# Refining an antibody against a bacterial hydrolase

The target is a bacterial alpha/beta fold hydrolase, possibly just one domain of it. The binder is an antibody Fv with a heavy chain (HC) and a light chain (LC), each numbered sequentially.

Target sequence: MKEKVVVDKAISLYTESFGDPAHEPIILIMGAMSSAVWWPDEFCSQLAKMGRYVIRYDHRDTGKSTSYEPGQAPYSVEELADDVVRVIDGYGLEAALLQS

Starting antibody: VH: EVQLVQSGRGLVRPGGSLRLSCAASGFLLITQSMSWVRQGPGMGLEWVSTINRKGDKTYYVDSVKGRFTISRDNSKDTLFLHMTSLRAEDTAVYYCAKLMVTPAGEKFFTSWGQGTLVTVSS VL: DIVMTQSPSTLSASVGDRVTITCRASQSISDYLAWYQQKPGKAPKLLMYKASTLYTGVPSRFSGSGSGTEFTLTISSLQTDDFATYYCQKSDGNPLTFGPGTKVEIK

Backbone model:
């Protein structure tokens, strides 16, 4: 497991990667409403063993990513979807599978 | 689910033009490099063109350079192939396909549209 | 340009047979090779990449081997669903050249 913070202006997205960077990239997207849908380390490691380059990231207002005061979040649902593009760009990827 | 839905068949005379479209659903097009691959009647598969995620890099097989233009509209999740100066040998089923590009530079096709028959005939 | 060839061009086999298809590149492409299955009237379907890495959902009776200039696709026990044409594809960079195909017919 390798850590990387992707920064785009005022947005910091904490990411973790598993497996060989030469493999097919897959980005795991956590459910915004529940920590119970987090992608555990064992799942990420198993998926990496199956020949994937696995990247998971913390949504804004979660974990180690940019957080805001209650009621002050400057993003919409559409802007959260743009965060996956920020992760792809921060890793320099030309393609990635998405899993939510 | 991931789907690529292509425009309907085209019949064109030699020297004519046609624009193919391919609409993506179940994924954001901007996350993928995309390609067109064609298959002539009774023939094998031939890669035609590739476009990167943002659309600023394009690649073509030599036989179509200067005649075909690949483009994308990421806001509408749609891929295009604009074909001009069409010839009889361009007659084929044209597939749009998702192109996986690994960080090591390996390139392969993970999902395909249903295909669009293009017939170039007098 | 790197030329891709396949052999045989047509193969007849019975259900349960072990089937092997060969793909050759005119120059080394390392292990950057993908295999596809195509049934009549359908788009191709990815079977494997990097010569031997099985794509998600592909049955384990399919396997691949090789590197450099010679590659094989093996079906360990042919099923009725495996009647199709199989294509290899050079995956190391442009052009993304396909082999001419191998048609597997049920005897």

The site spans the target's Pro21–Pro25, Gly51–Tyr53 and Leu93–Leu98 segments, plus a helical surface around Ile88. Below, antibody residues carry HC or LC, and unlabelled residues are the target's.

All structures and binding effects are computed rather than measured, and may be mistaken. Each candidate is built from and compared with the current lead, initially the starting antibody.

## Candidate 1

Problem: In CDR-H3, HC Thr102 hydrogen-bonds to the Ala22 backbone and touches His23, HC Pro103 rests against Pro21, Ala22 and Pro25, and HC Thr110 grazes Glu24. Does HC Thr102→Val + HC Pro103→Ala + HC Thr110→Asp send predicted binding up, down, or leave it flat?

Solution: Down, so the lead stays. The antibody cannot be placed reliably. Valine lacks threonine's hydrogen-bonding hydroxyl, and aspartate may be repelled by Glu24, but the mutations' effects cannot be separated.

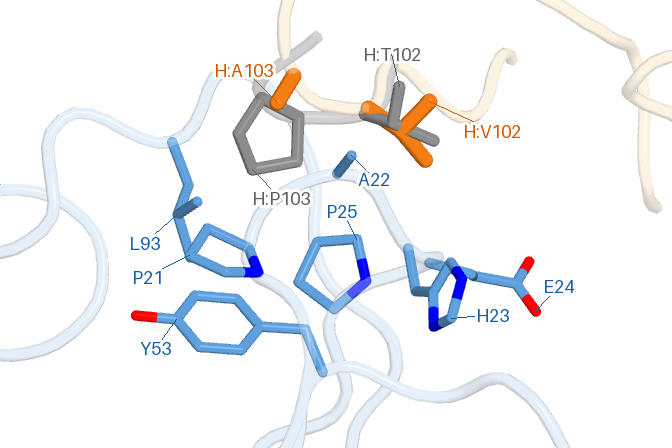
HC Pro103→Ala and HC Thr102→Val near Pro21–Pro25, with old side chains gray, new ones orange and target residues blue. These views use one predicted model apiece and draw its polar contacts as dashes; the discussion ignores those that don't recur across predictions.

## Candidate 2

Problem: HC Thr31, in CDR-H1, leans on Ile88 and shares a main-chain hydrogen bond with Ala96. Is HC Thr31→Gly expected to harm or help the complex?

Solution: Harm is expected, and the mutation is dropped. No dependable binding arrangement emerges. Glycine leaves no side chain to cover Ile88, and its flexibility probably loosens the backbone pairing.

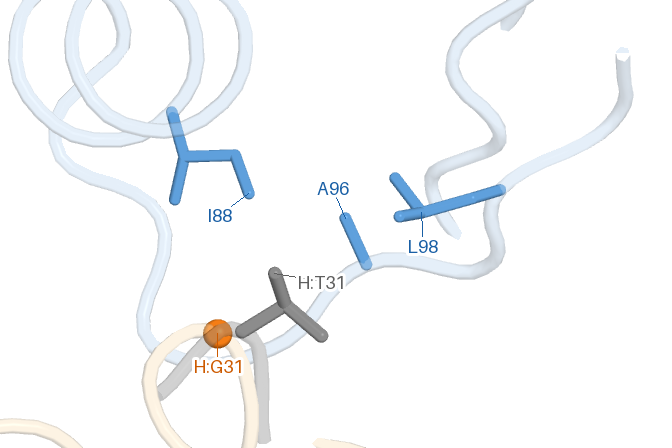
HC Thr31→Gly, overlaid on the earlier design's pose, with Ile88, Ala96 and Leu98.

## Candidate 3

Problem: HC residues make most of the interface, while LC Gly93, in CDR-L3, has no lasting contact with the target. Does LC Gly93→Ser reduce predicted affinity?

Solution: No, predicted affinity seems steady, and the lead is unchanged. Serine makes no lasting contact either, presumably because it is too far from the target.

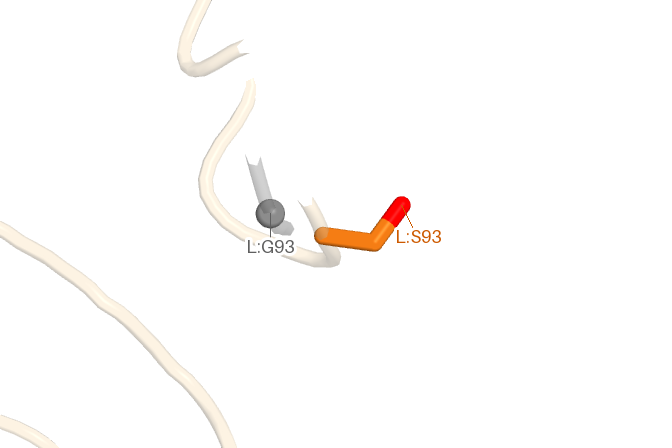
LC Gly93→Ser, with no target residue close enough to draw.

## Candidate 4

Problem: In CDR-H2, HC Arg53 and HC Lys54 form salt bridges with Asp89. The arginine also lies against Ile88 and Glu94 and hydrogen-bonds to the Leu93 backbone, while HC Pro103 meets Pro21, Ala22 and Pro25. Is HC Arg53→Tyr + HC Lys54→Tyr + HC Pro103→Tyr predicted to strengthen or weaken binding?

Solution: It is predicted to weaken it, and is set aside. The complex's geometry becomes uncertain. Neutral tyrosines cannot replace the positive charges facing Asp89, though the ring at HC 103 may also contribute.

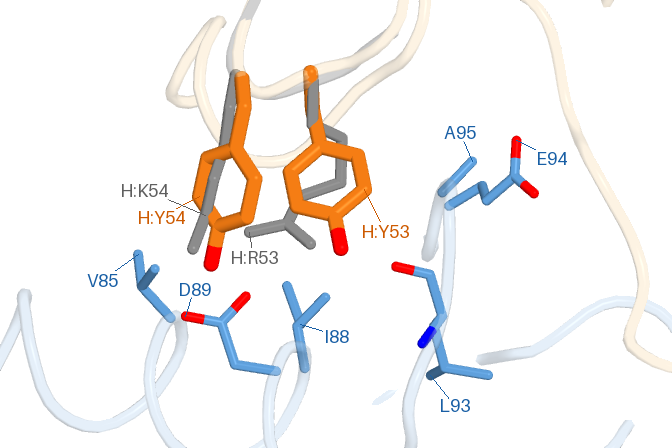
HC Arg53→Tyr and HC Lys54→Tyr, overlaid on the earlier design's pose, near Ile88, Asp89, Leu93 and Glu94.

## Candidate 5

Problem: In CDR-H3, HC Pro103 sits against Pro21, Ala22 and Pro25, HC Ala104 touches Ala22, and HC Glu106 has no consistent partner. With HC Pro103→Ala + HC Ala104→Leu + HC Glu106→Tyr, is modelled binding up, down, or flat?

Solution: Up, by a large margin, and this becomes the current lead. HC Ala103 forms a main-chain hydrogen bond with Pro21 and contacts Pro21 and Tyr53. HC Leu104 covers Pro21 and Ala22, and HC Tyr106 reaches Ala22. LC Tyr49 trades its hydrogen bond to the Gly51 backbone for one to the Glu24 backbone and now touches His23, while LC Lys50 meets Ala22.

Alanine has the backbone NH that proline lacks, and the larger side chains probably bury more of this nonpolar loop tip. The credit is shared: HC Pro103→Ala also appears in candidate 1, so it guarantees nothing.

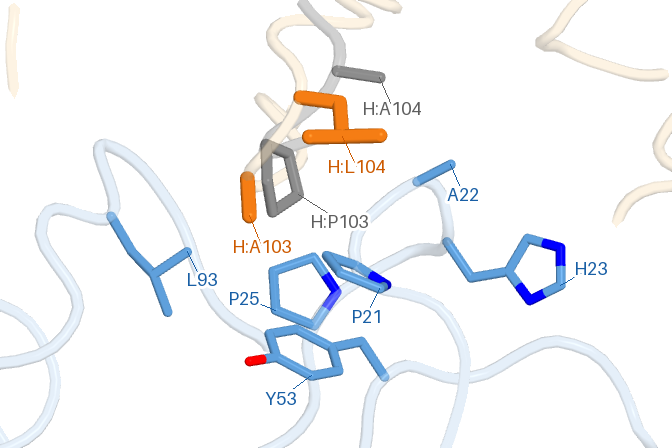
HC Pro103→Ala and HC Ala104→Leu beside Pro21, Ala22, Pro25 and Tyr53.

## Candidate 6

Problem: HC Leu99, in CDR-H3, brushes Ala95, and HC Leu104 covers Pro21 and Ala22. LC Tyr55, in CDR-L2, lies against Glu24 and hydrogen-bonds to it. Is HC Leu99→Asn + HC Leu104→Phe + LC Tyr55→Lys harmful or helpful to the modelled complex?

Solution: Very harmful in the prediction, so the lead holds. The antibody finds no convincing placement. Lysine complements Glu24 in charge but gives up the ring that sat against it, and either leucine replacement could disturb CDR-H3. The cause remains unresolved.

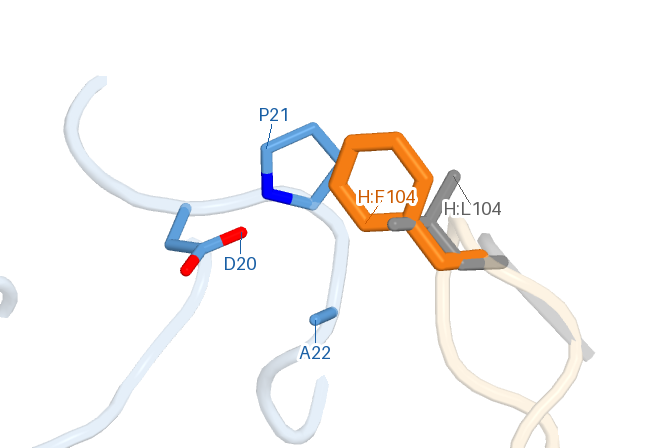
HC Leu104→Phe, overlaid on the earlier design's pose, with Asp20, Pro21 and Ala22.

## Candidate 7

Problem: In the current lead, HC Thr31 contacts Ile88 and Leu98, and its backbone hydrogen-bonds with that of Ala96. Does HC Thr31→Val reduce computed affinity?

Solution: No, computed affinity increases, and the mutation is carried forward. The contacts are unchanged. Valine keeps threonine's branched shape but replaces the hydroxyl with a methyl, which likely suits these hydrophobic neighbours better. Together with the glycine result, this suggests the position needs nonpolar bulk.

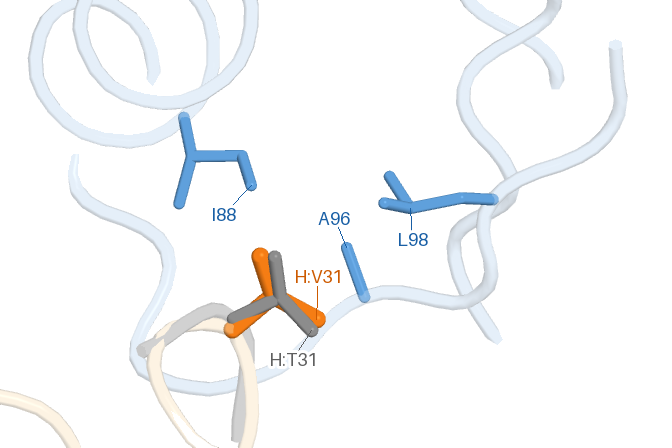
HC Thr31→Val with Ile88, Ala96 and Leu98.

## Candidate 8

Problem: HC Ser33, in CDR-H1, hydrogen-bonds to the Glu94 backbone through both its main chain and its side chain. HC Thr102 touches Ala22 and His23, and LC Thr53, in CDR-L2, skims His23. Is HC Ser33→Leu + HC Thr102→Tyr + LC Thr53→Ile predicted to strengthen or weaken binding?

Solution: It is predicted to weaken it greatly, and is discarded. No trustworthy complex is obtained. Leucine cannot make serine's side-chain hydrogen bond, and any of these larger residues might crowd the interface.

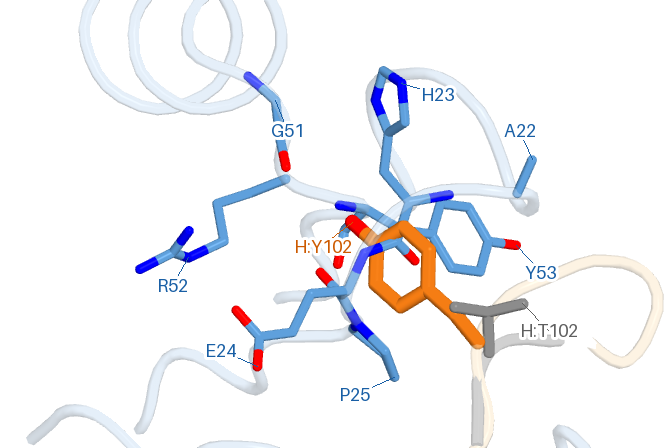
HC Thr102→Tyr, overlaid on the earlier design's pose, near Ala22–Pro25 and Gly51–Tyr53.

## Candidate 9

Problem: HC Val101, in CDR-H3, rests against Glu94. Does HC Val101→Tyr move predicted binding up, down, or leave it flat?

Solution: Sharply down, so valine stays. Tyrosine still touches Glu94, and the contacts do not explain the loss. A large ring may fit poorly where a compact, branched side chain supports the loop.

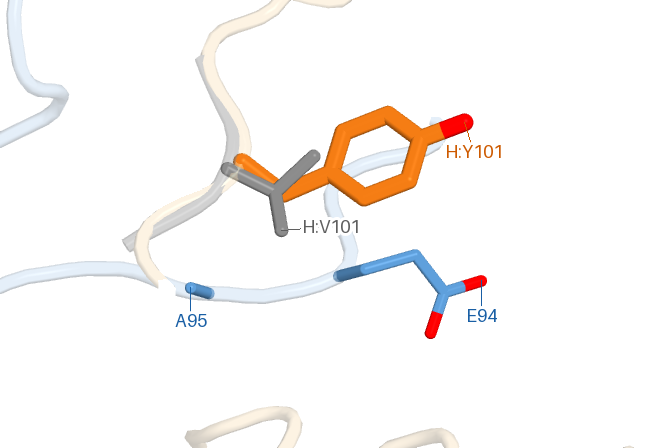
HC Val101→Tyr beside Glu94 and Ala95.

## Candidate 10

Problem: HC Leu99 lightly touches Ala95, HC Leu104 covers Pro21 and Ala22, and LC Thr56, in CDR-L2, hydrogen-bonds to Arg52. Is HC Leu99→Ser + HC Leu104→Asn + LC Thr56→Asp expected to be harmful or helpful?

Solution: It is expected to be very harmful, and the lead remains. HC Ser99 and HC Asn104 keep the same neighbours, but LC Asp56 only grazes Arg52, with no salt bridge despite their opposite charges. HC Ser33 loses its side-chain hydrogen bond to the Glu94 backbone. These losses, and a polar amide against the nonpolar Pro21 and Ala22, may all contribute.

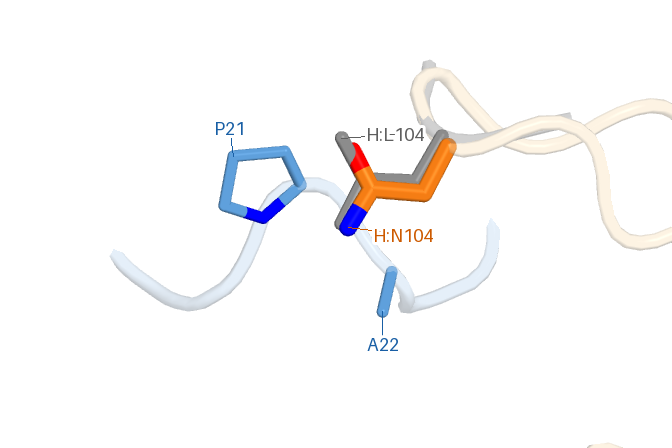
HC Leu104→Asn beside Pro21 and Ala22.

## Candidate 11

Problem: HC Leu28, in CDR-H1, brushes Leu98, and HC Val101 meets Glu94. The framework residue LC Tyr49 lies against His23 and hydrogen-bonds to the Glu24 backbone. Does HC Leu28→Met + HC Val101→Lys + LC Tyr49→Thr reduce predicted affinity?

Solution: Yes, predicted affinity falls steeply, and nothing is kept. The antibody's position is uncertain. Threonine is probably too short to replace tyrosine, and lysine may unsettle CDR-H3, but this candidate cannot apportion the loss.

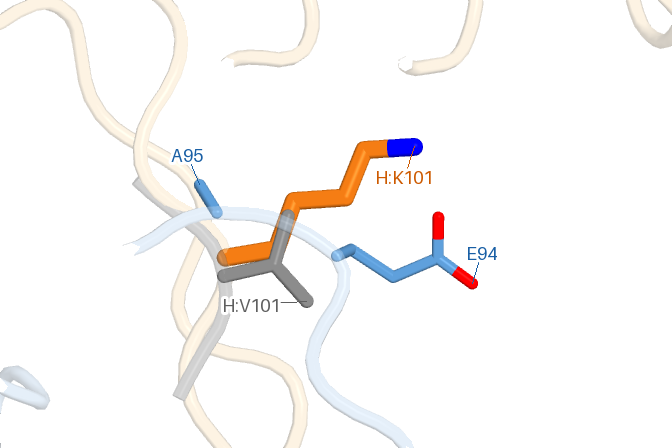
HC Val101→Lys beside Glu94 and Ala95.

## Candidate 12

Problem: HC Ile30, in CDR-H1, only skims Val85, HC Val101 rests on Glu94, and HC Thr110 grazes Glu24. Is HC Ile30→Lys + HC Val101→Ile + HC Thr110→Asn predicted to strengthen or weaken binding?

Solution: It is predicted to strengthen it, and becomes the current lead. HC Lys30 lies along Val85 and forms a salt bridge with Asp82. HC Ile101 retains the Glu94 contact, HC Asn110 hydrogen-bonds to Glu24, and HC Phe108 now also contacts Glu24. The gain plausibly comes from giving these acidic residues partners, although no mutation is tested alone.

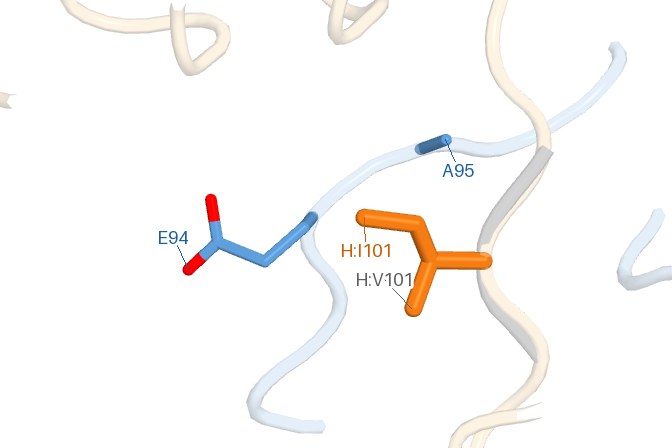
HC Val101→Ile beside Glu94 and Ala95.

## Candidate 13

Problem: HC Thr102 touches Ala22 and His23 and hydrogen-bonds to the Ala22 backbone. HC Tyr106 leans on Ala22, and LC Thr56 hydrogen-bonds to Arg52. With HC Thr102→Asp + HC Tyr106→Asn + LC Thr56→Ile, is modelled binding up, down, or flat?

Solution: Far down, leaving the lead in place. No reliable docking results. Both threonine hydroxyls and the tyrosine ring disappear, and aspartate adds negative charge near Glu24. Any of these could matter.

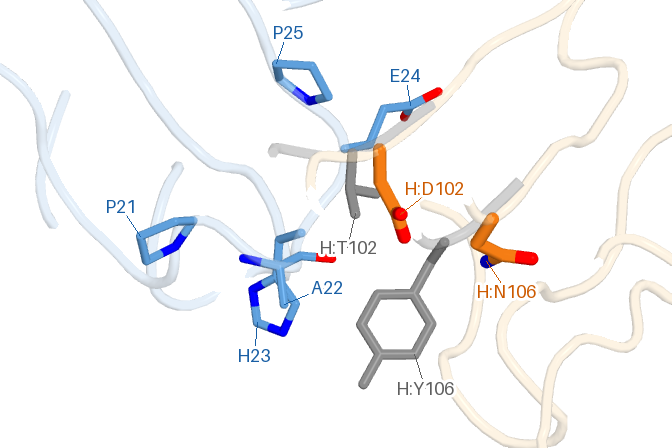
HC Thr102→Asp and HC Tyr106→Asn near Pro21–Pro25.

## Candidate 14

Problem: LC Tyr49 contacts His23 and hydrogen-bonds to the Glu24 backbone. Is LC Tyr49→Thr, on its own, harmful or helpful in the prediction?

Solution: Harmful, so tyrosine is retained. Threonine makes no persistent target contact. It has a hydroxyl too, but apparently lacks the reach to use it, and has no ring to lay against His23.

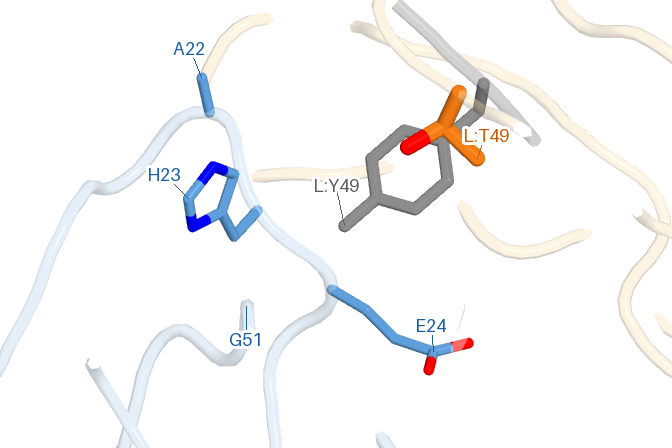
LC Tyr49→Thr with Ala22, His23, Glu24 and Gly51.

## Candidate 15

Problem: HC Ile101 sits against the acidic Glu94. Does HC Ile101→Lys reduce computed affinity?

Solution: Yes, computed affinity drops greatly, and isoleucine stays. Lysine keeps the contact and adds a salt bridge with Glu94, but HC Val31 loses its main-chain hydrogen bond with Ala96. The new charge pair may come at the cost of backbone alignment. Like the tyrosine result, this suggests a need for a compact, branched residue here.

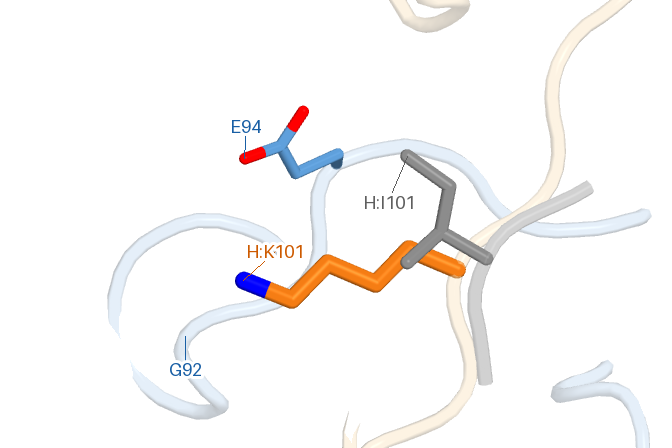
HC Ile101→Lys with Gly92 and Glu94.

## The final design

Candidate 12 is the best overall, with a confidently modelled interface and far better predicted binding than the start. It carries HC Ile30→Lys + HC Thr31→Val + HC Val101→Ile + HC Pro103→Ala + HC Ala104→Leu + HC Glu106→Tyr + HC Thr110→Asn.

Final antibody: VH: EVQLVQSGRGLVRPGGSLRLSCAASGFLLKVQSMSWVRQGPGMGLEWVSTINRKGDKTYYVDSVKGRFTISRDNSKDTLFLHMTSLRAEDTAVYYCAKLMITALGYKFFNSWGQGTLVTVSS VL: DIVMTQSPSTLSASVGDRVTITCRASQSISDYLAWYQQKPGKAPKLLMYKASTLYTGVPSRFSGSGSGTEFTLTISSLQTDDFATYYCQKSDGNPLTFGPGTKVEIK

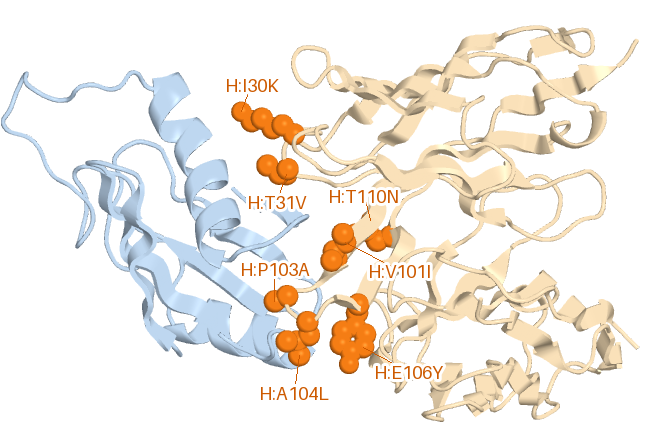
The whole final complex, with the target pale blue, the binder pale orange and side chains that differ from the start as orange spheres.

## What this target wants

Along Glu94–Leu98, the predictions favor backbone hydrogen bonding from HC Val31, HC Gln32 and HC Ser33. They favor a branched, nonpolar side chain at HC 31, against Ile88 and Leu98, and valine or isoleucine at HC 101. HC Met100, never varied, bridges this segment and Glu24–Pro25.

Around Pro21–Glu24, they favor a small hydroxyl-bearing residue at HC 102, a free backbone NH at HC 103, and nonpolar cover from HC Leu104 and HC Tyr106. Glu24 takes neutral hydrogen-bond partners in HC Asn110, LC Tyr55 and LC Tyr49, while LC Thr56 pairs with Arg52. On the helix, positive charges at HC 30 and HC 53 complement Asp82 and Asp89. Most of these preferences are tentative because they come from combined mutations.

Single mutations give the clearest warnings: the predictions disfavor glycine at HC 31, tyrosine or lysine at HC 101, and shortening LC Tyr49 to threonine. They also suggest avoiding a new salt bridge that costs an existing backbone hydrogen bond.